# Designing a minibinder for intraflagellar transport protein 81 homolog

The target is intraflagellar transport protein 81 homolog, from Strongyloidea.

Target sequence: MSLDSLNFIIQNLNSPPFNCNTSLIAFDLWSPTTLLQQLSDVISWITQTDNVDVTKETPDETALRLLYYLKILKFNPPTDIDDLEEWRSGLVEGAKRSVYPVLFYIFSNVEILKQRAYLAKYLVKVVPFCF

Starting binder sequence: SDEEYKKVVKRADKLLKKVNKYAAEFDILMKKLKDGKVKNKKDREKIIKQMIKVYKKYFKAKNELVKLVIEQLEKLDKEIN

In silico complex, binder last:
Amino acid sequence: MSLDSLNFIIQNLNSPPFNCNTSLIAFDLWSPTTLLQQLSDVISWITQTDNVDVTKETPDETALRLLYYLKILKFNPPTDIDDLEEWRSGLVEGAKRSVYPVLFYIFSNVEILKQRAYLAKYLVKVVPFCF
Amino acid sequence: SDEEYKKVVKRADKLLKKVNKYAAEFDILMKKLKDGKVKNKKDREKIIKQMIKVYKKYFKAKNELVKLVIEQLEKLDKEIN
């Protein structure tokens, strides 16, 4: 991931509502669990749902929840099956290679994704298998 | 645009209120038949006819809501980077 993309992610994490007060070096030193928790909080923010404590979930529960929302947000995972499994495994482990692209995607499309997630709630209420 | 999005949300809210209203009306009528308090065959048939009428309104409002939302989602998806 480019330095410009990392600075963009950090600028957004340092802004409301997250106010992480982090830097390139500090962010690089975040534990996988802290990074995964931050991704979960960003997803909850964009989808207007309550935050979930990732340490109180199993990896399978975290995977199902995050992948459900990423589908609602139209995040495109790798298409090659070996790359997809590597990406999915990295996501629930809190690996930078999986988490940073998702953060960049969300922060690049904040208003569009907020609207998409909100509109999707109408379909869940009346067409449970729409997604 | 923000204006188009806000207009769609206002319309979606109105349609959802209609969907919930007609669902509640249908449930009230169904409960009258289920409770056995209406025993006359002619009166029961009148309730069934009203239930069918309410169901048609429910289905129309539901389909209109789904169409409205899907069309807006398709527009939003074109703007994603």
């Amino acid at each position: 991931m480019s330095l410009d993309s990392l600075n963009f992610i950090i600028q957004n994490l340092n802004s409301p509502p997250f106010n992480c007060n982090t830097s390139l070096i500090a962010f690089d030193l975040w534990s996988p669990t802290t990074l995964l928790q931050q991704l979960s909080d960003v997803i909850s923010w964009i989808t207007q749902t309550d935050n979930v404590d990732v340490t109180k979930e199993t990896p399978d529960e975290t995977a199902l929840r995050l992948l459900y929302y990423l589908k609602i947000l139209k995040f495109n995972p790798p298409t090659d099956i070996d790359d997809l499994e590597e990406w999915r495994s990295g996501l629930v482990e809190g690996a930078k290679r999986s988490v940073y692209p998702v953060l960049f995607y969300i922060f690049s499309n904040v208003e569009i994704l907020k609207q998409r997630a909100y509109l999707a709630k109408y379909l869940v209420k009346v067409v449970p298998f729409c997604f | 645009s923000d204006e188009e999005y806000k207009k769609v949300v206002k319309r979606a809210d109105k349609l959802l209120k209609k969907v919930n209203k007609y669902a509640a009306e249908f449930d009230i009528l169904m409960k009258k038949l289920k409770d056995g308090k209406v025993k006359n065959k002619k009166d029961r048939e009148k309730i069934i006819k009203q239930m069918i009428k309410v169901y048609k309104k429910y289905f129309k409002a539901k389909n209109e809501l789904v169409k409205l939302v899907i069309e807006q989602l398709e527009k939003l998806d074109k703007e994603i980077n």

All structures and binding effects described here are predicted by computer; none has been measured.

## 1. What does Val66Ile/Ile70His/Glu79Met do?

On the binder's second helix, Val66 and Ile70 rest against the target's Leu123, and Glu79 against its Ile112. With all three replaced, predicted affinity stays about level, so the starting design stands.

Ile66 extends to the target's Val126 and Val127, His70 only grazes Leu123, and Met79 still meets Ile112. A gain at one position may be offsetting a loss at another.

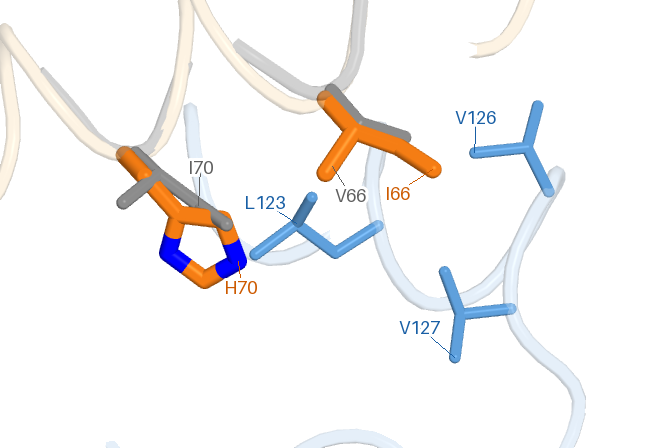
Val66Ile and Ile70His beside the target's Leu123, Val126 and Val127, with old side chains gray, new ones orange and target residues blue. The close-ups each come from a single predicted structure, whose polar contacts are dashed; the description keeps to bonds found in a majority of the models.

## 2. How does Tyr5Leu/Leu76Glu/Ile80Phe fare?

Tyr5, on the binder's first helix, touches the target's Gln115 and Leu119. Leu76 lies against the target's Gln115 and Arg116, and Ile80, in the binder's tail, against its Lys74, Tyr105 and Ile112. Predicted affinity falls sharply.

The candidate cannot be placed reliably on the target, leaving no contacts to interpret. Reshaping three hydrophobic contact points at once may be too disruptive.

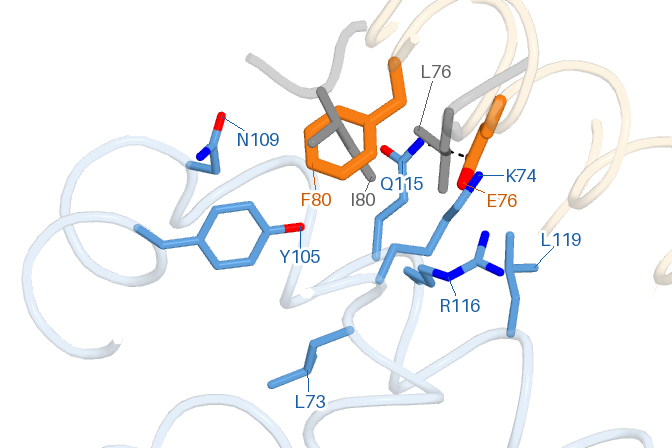
Ile80Phe and Leu76Glu near the target's Lys74, Tyr105, Gln115 and Arg116.

## 3. What comes of Tyr5Phe/Ala12Glu/Glu79Gln?

Here the binder's Tyr5 loses its hydroxyl beside the target's Gln115 and Leu119. Ala12, which touches the target's Tyr122, gains a charge, while Glu79, against Ile112, loses one. The result is a large fall in predicted affinity.

Each new residue keeps its predecessor's partners, though the binder's Gln72 leaves Leu119. Crowding a glutamate against an aromatic ring could be costly, but these contacts do not identify the cause.

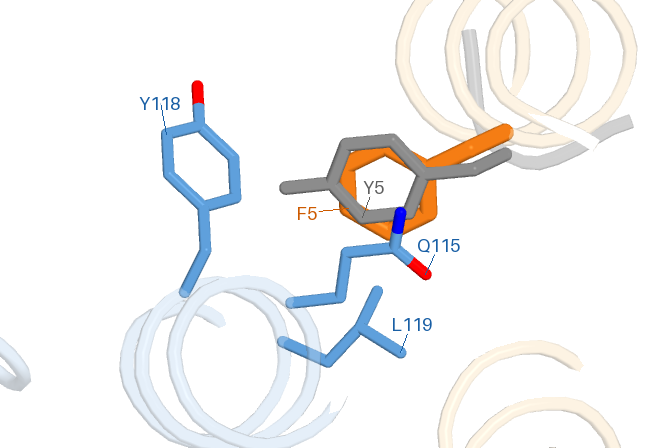
Tyr5Phe with the target's Gln115, Tyr118 and Leu119.

## 4. Where does Asp13His/Glu79Val/Ile80Thr lead?

The binder's Asp13 hydrogen-bonds to the target's Tyr122. Glu79 and Ile80 share the target's Ile112, with Ile80 also reaching Lys74 and Tyr105. Predicted affinity falls.

His13 merely brushes Tyr122, and the binder's Val69 loses that ring. Val79 holds Ile112, but Thr80 touches only Tyr105 and Asn109. The binder's Asn81 adds a hydrogen bond to the target's Ser108 backbone, which apparently cannot make up for the losses.

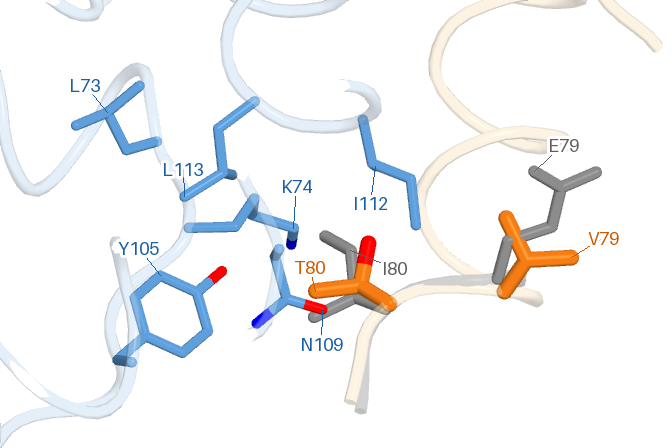
Ile80Thr and Glu79Val near the target's Lys74, Tyr105, Asn109 and Ile112.

## 5. What happens with Val69Ala?

The binder's Val69, on the second helix, nestles among the target's Leu119, Tyr122 and Leu123. Trimming it to alanine makes predicted affinity fall.

Ala69 reaches only Leu123, although Asn81 again finds the target's Ser108 backbone. Valine's branched side chain probably fills a hydrophobic space that a lone methyl group cannot.

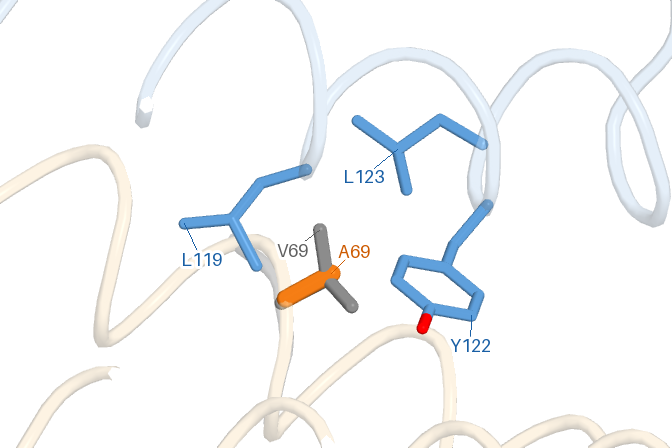
Val69Ala among the target's Leu119, Tyr122 and Leu123.

## 6. What is the effect of Leu76Lys?

The binder's Leu76 lies along the target's Gln115 and Arg116. With lysine there, predicted affinity falls.

Lys76 touches and hydrogen-bonds to Gln115 but gives up Arg116, and the binder's Leu16 loses the target's Lys125. A positive charge is likely a poor neighbor for arginine, whereas leucine can rest against its hydrocarbon stem.

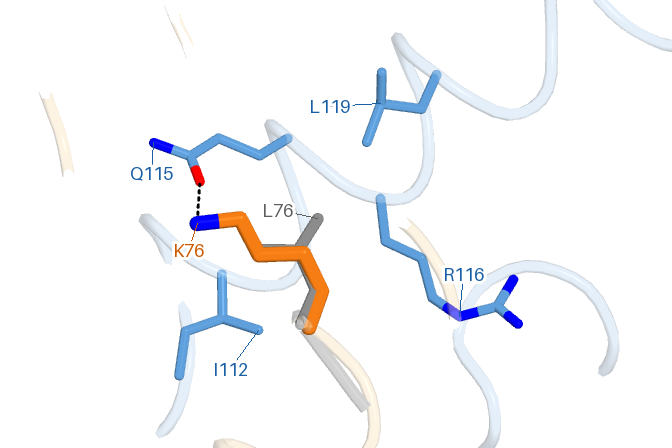
Leu76Lys with the target's Ile112, Gln115, Arg116 and Leu119.

## 7. How does the design respond to Phe59Leu?

Phe59, on the binder's second helix, has no lasting contact with the target. Predicted affinity rises when it becomes leucine, making this the best design so far and the base for what follows.

Leu59 makes no steady contact either. The hydrogen bond from Asn81 to the target's Ser108 backbone appears, but it also appeared in poorer candidates, so it explains little. An effect on the binder's own packing is possible.

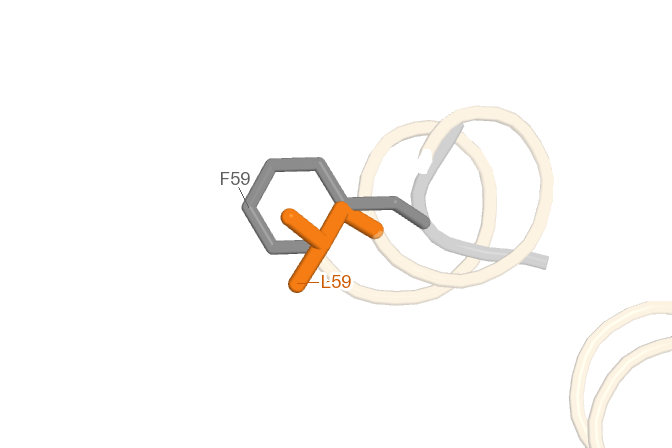
Phe59Leu, with no target residue close enough to draw.

## 8. What does Asn40Asp bring?

Asn40 sits in the loop between the binder's helices and does not steadily touch the target. Predicted affinity is essentially unchanged, and the substitution is not kept.

Asp40 also stays clear of the target, which probably explains why the added charge matters so little.

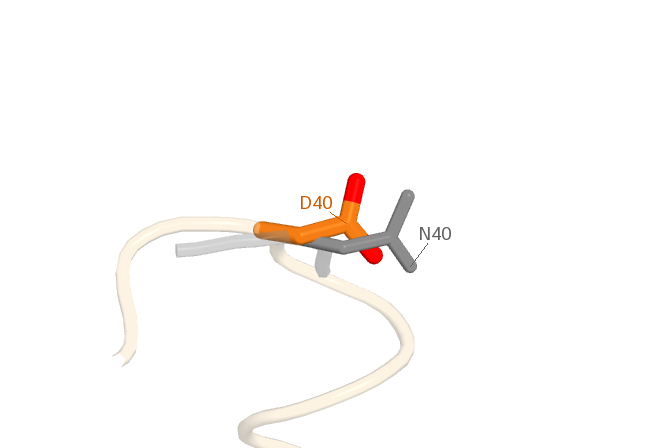
Asn40Asp, with no target residue within drawing range.

## 9. What follows from Asp13Asn?

The binder's Asp13 both leans on the target's Tyr122 and hydrogen-bonds to it. Swapping the acid for its amide brings a fall in predicted affinity.

Asn13 preserves both interactions, so the contacts alone give no explanation. Charge may matter, since a carboxylate generally accepts a stronger hydrogen bond from tyrosine than a neutral amide does.

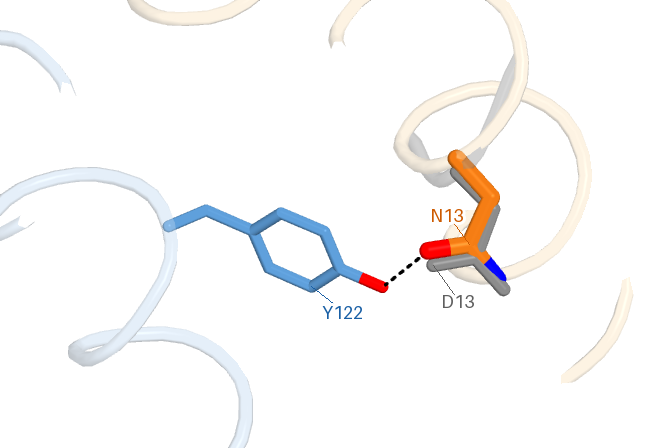
Asp13Asn next to the target's Tyr122.

## 10. How does Val66Gly/Leu76Ser/Glu79Pro turn out?

In the best design so far, Val66 touches the target's Leu123, Leu76 its Gln115, and Glu79 its Ile112. Predicted affinity falls steeply.

No trustworthy binding arrangement emerges. The substitutions strip away side-chain surface, and glycine and proline both tend to destabilize helices, so the second helix itself may suffer.

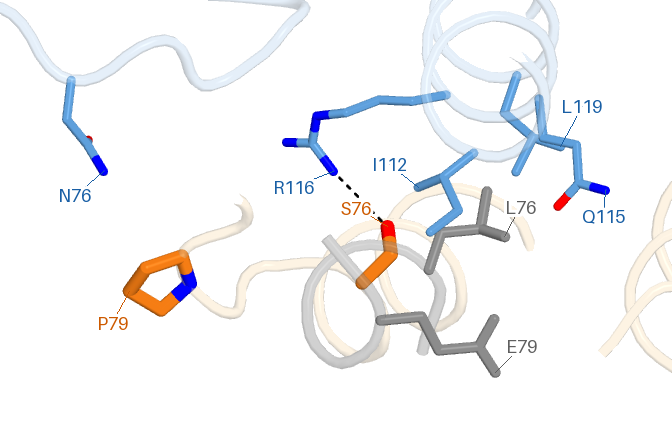
Leu76Ser and Glu79Pro near the target's Ile112, Gln115, Arg116 and Leu119.

## 11. What about Tyr5Val/Asp13Leu/Leu65Tyr?

The binder's Tyr5 covers the target's Gln115 and Leu119, Asp13 bonds to its Tyr122, and Leu65 touches its Tyr122 and Val126. Replacing them together, predicted affinity falls a long way.

The binder's position is too uncertain to read contacts from. Leucine cannot supply aspartate's hydrogen bond, valine has less reach than tyrosine, and Tyr65 may crowd the interface; any of these could contribute.

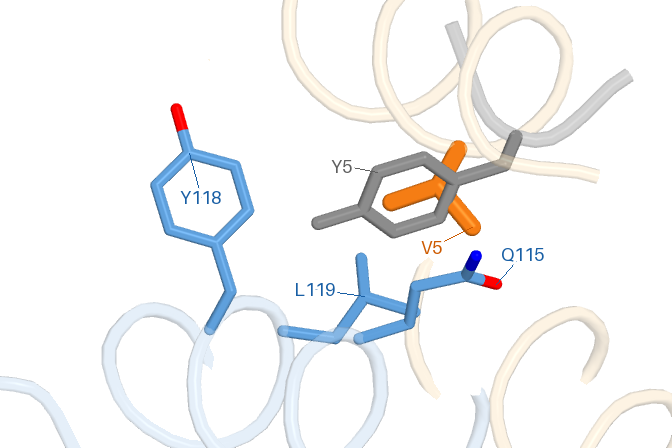
Tyr5Val with the target's Gln115, Tyr118 and Leu119.

## 12. What does Val66Ile/Glu71Asp/Ile80Lys change?

The binder's Val66 meets the target's Leu123, Glu71 has no steady partner on the target, and Ile80 now rests on Tyr105 and Ile112. This candidate's predicted affinity falls.

Ile66 again adds the target's Val126 and Val127, while Asp71 stays out of contact. Lys80 keeps Tyr105 and Ile112 and also touches the target's Lys74. Like charges meeting there, or aspartate's weaker preference for helices, could be responsible.

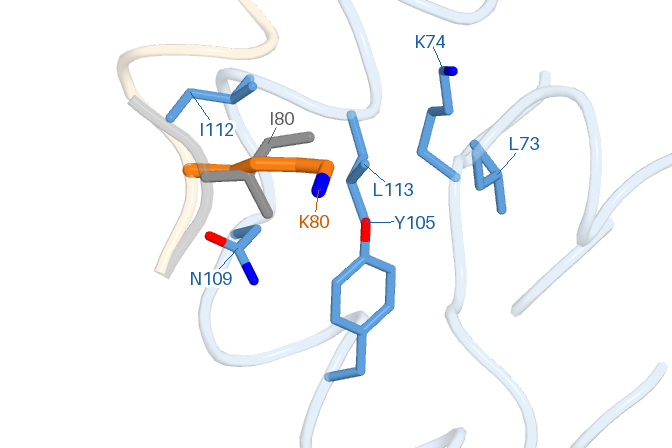
Ile80Lys near the target's Lys74, Tyr105 and Ile112.

## 13. What results from Val9Ala/Leu73Phe/Asp77Gly?

The binder's Val9 touches the target's Tyr118, and the binder's Leu73 sits against Arg116 and Leu119. Asp77 contacts the target's Lys74 and forms a salt bridge with Arg116. Predicted affinity falls heavily.

Phe73 adds the target's Ala120 and Phe131, plus a backbone hydrogen bond to Arg116, and Ile80 regains Lys74. But Ala9 and Gly77 only skim the target, and the salt bridge is gone. Tyr122 also loses its hydrogen bond to Asp13 and its contacts with Leu65 and Val69. These losses plausibly outweigh the additions.

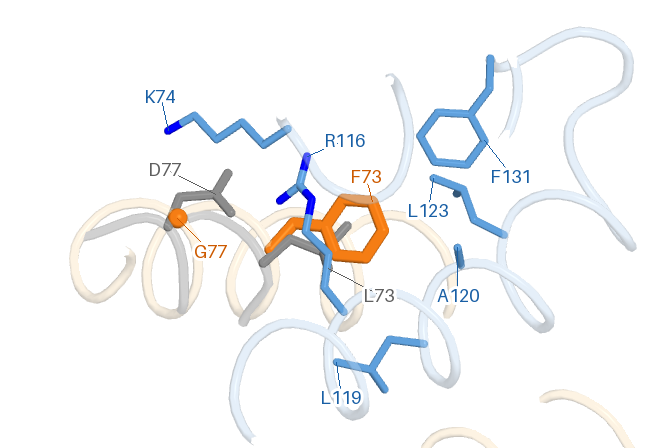
Leu73Phe and Asp77Gly with the target's Lys74, Arg116, Leu119, Ala120 and Phe131.

## 14. How does Asp13Met compare?

Methionine replaces the binder's Asp13, which touches and hydrogen-bonds to the target's Tyr122. Predicted affinity falls.

Met13 touches the ring without bonding to it. Elsewhere on the binder, Ile80 picks up the target's Lys74, but Leu65 and Val69 leave Tyr122, and Val69 also leaves Leu123. Together with Asp13Asn, this suggests that the position wants a negatively charged hydrogen-bond acceptor.

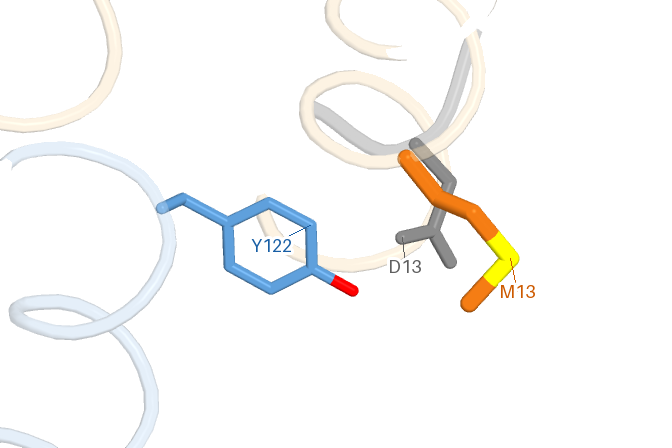
Asp13Met beside the target's Tyr122.

## 15. What does Leu73Phe do alone?

The binder's Leu73 contacts the target's Arg116 and Leu119, and this time Val9 and Asp77 stay in place. Predicted affinity rises, and Phe73 joins Leu59 in the best design so far.

The ring keeps both partners and extends to the target's Ala120 and Phe131. That broader hydrophobic coverage seems to outweigh Leu65 and Val69 slipping off Tyr122 and Ile70 loosening from Leu123. In hindsight, candidate 13 probably suffered from Val9Ala, Asp77Gly or both.

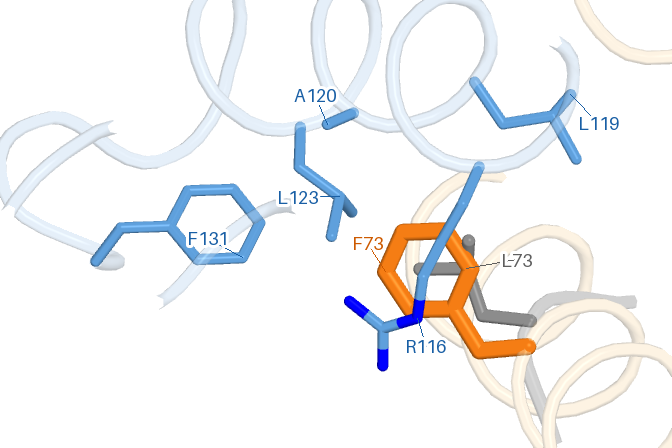
Leu73Phe among the target's Arg116, Leu119, Ala120, Leu123 and Phe131.

## 16. Where does Leu76Arg take the design?

The binder's Leu76, against the target's Gln115 and Arg116, now becomes arginine. A steep fall in predicted affinity follows.

Like lysine, Arg76 hydrogen-bonds to Gln115 and abandons Arg116. The binder's Phe73 also loses the target's Phe131, and Glu79 loses Ile112. Charge repulsion and lost hydrophobic packing again seem to cost more than the hydrogen bond returns.

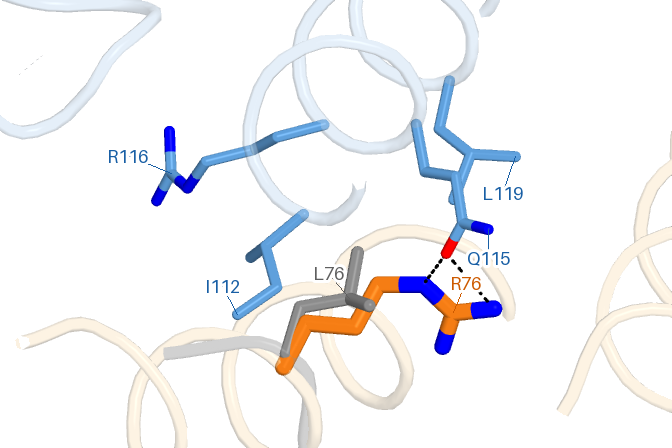
Leu76Arg with the target's Ile112, Gln115, Arg116 and Leu119.

## 17. What happens with Asp2Asn/Tyr58Ala/Ile70Tyr?

The binder's Asp2 grazes the target's Gln115, Tyr58 has no steady target contact, and Ile70 now only brushes Leu123. Predicted affinity rises, and all three substitutions are kept.

Tyr70 settles against Leu123, while Asn2 and Ala58 lightly touch Gln115 and Phe131, respectively. The binder's Val19 and Ala23 gain the target's Phe129. Leu65 trades Val126 for Tyr122, and Phe73 loses Phe131. Removing the bulky Tyr58 may make room for the target's aromatic tail, but no substitution can be credited individually.

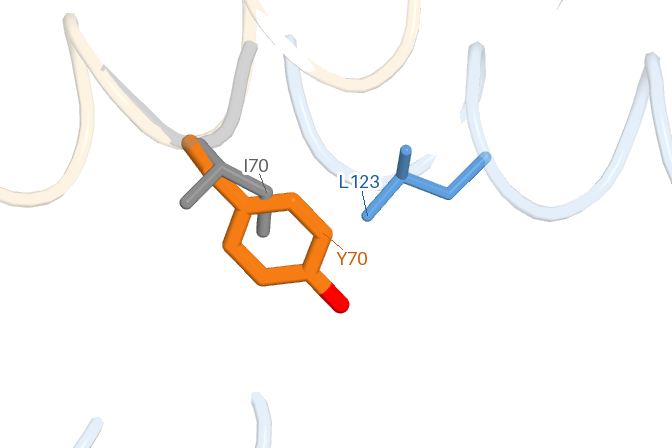
Ile70Tyr next to the target's Leu123.

## What does this target want from a binder?

The best design overall is candidate 17, carrying Asp2Asn/Tyr58Ala/Phe59Leu/Ile70Tyr/Leu73Phe. Its predicted affinity is far above that of the starting design, and its interface is modelled with confidence.

Final binder sequence: SNEEYKKVVKRADKLLKKVNKYAAEFDILMKKLKDGKVKNKKDREKIIKQMIKVYKKALKAKNELVKLVYEQFEKLDKEIN

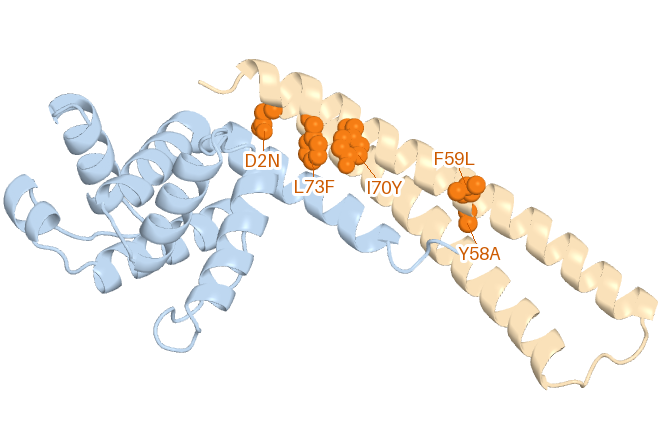
The final complex, with the target pale blue, the binder pale orange and side chains that differ from the start as orange spheres.

The predictions favor hydrophobic side chains along the target's helical surface from Ile112 to Val126. Binder position 69 does better with valine than alanine near Leu119 and Leu123, position 73 with phenylalanine reaching Ala120, and position 76 with leucine beside Gln115 and Arg116. The binder's Tyr5, Val9, Ala12, Leu65, Val66, Tyr70 and Ile80 extend this surface, though none was tested alone. In the final model, its Val19, Asn20 and Ala23 also meet the target's Phe129, while Phe26 and Tyr55 meet Phe131. Smaller residues at 58 and 59 accompany predicted gains, for reasons that remain uncertain.

Among polar contacts, the predictions favor aspartate at binder position 13, bonded to the target's Tyr122, and support keeping Asp77 paired with Arg116, though that evidence comes from a combined change. They argue against positive charge at 76, neutral replacements at 13 and shrinking Val69, and, less directly, against glycine or proline in the second helix.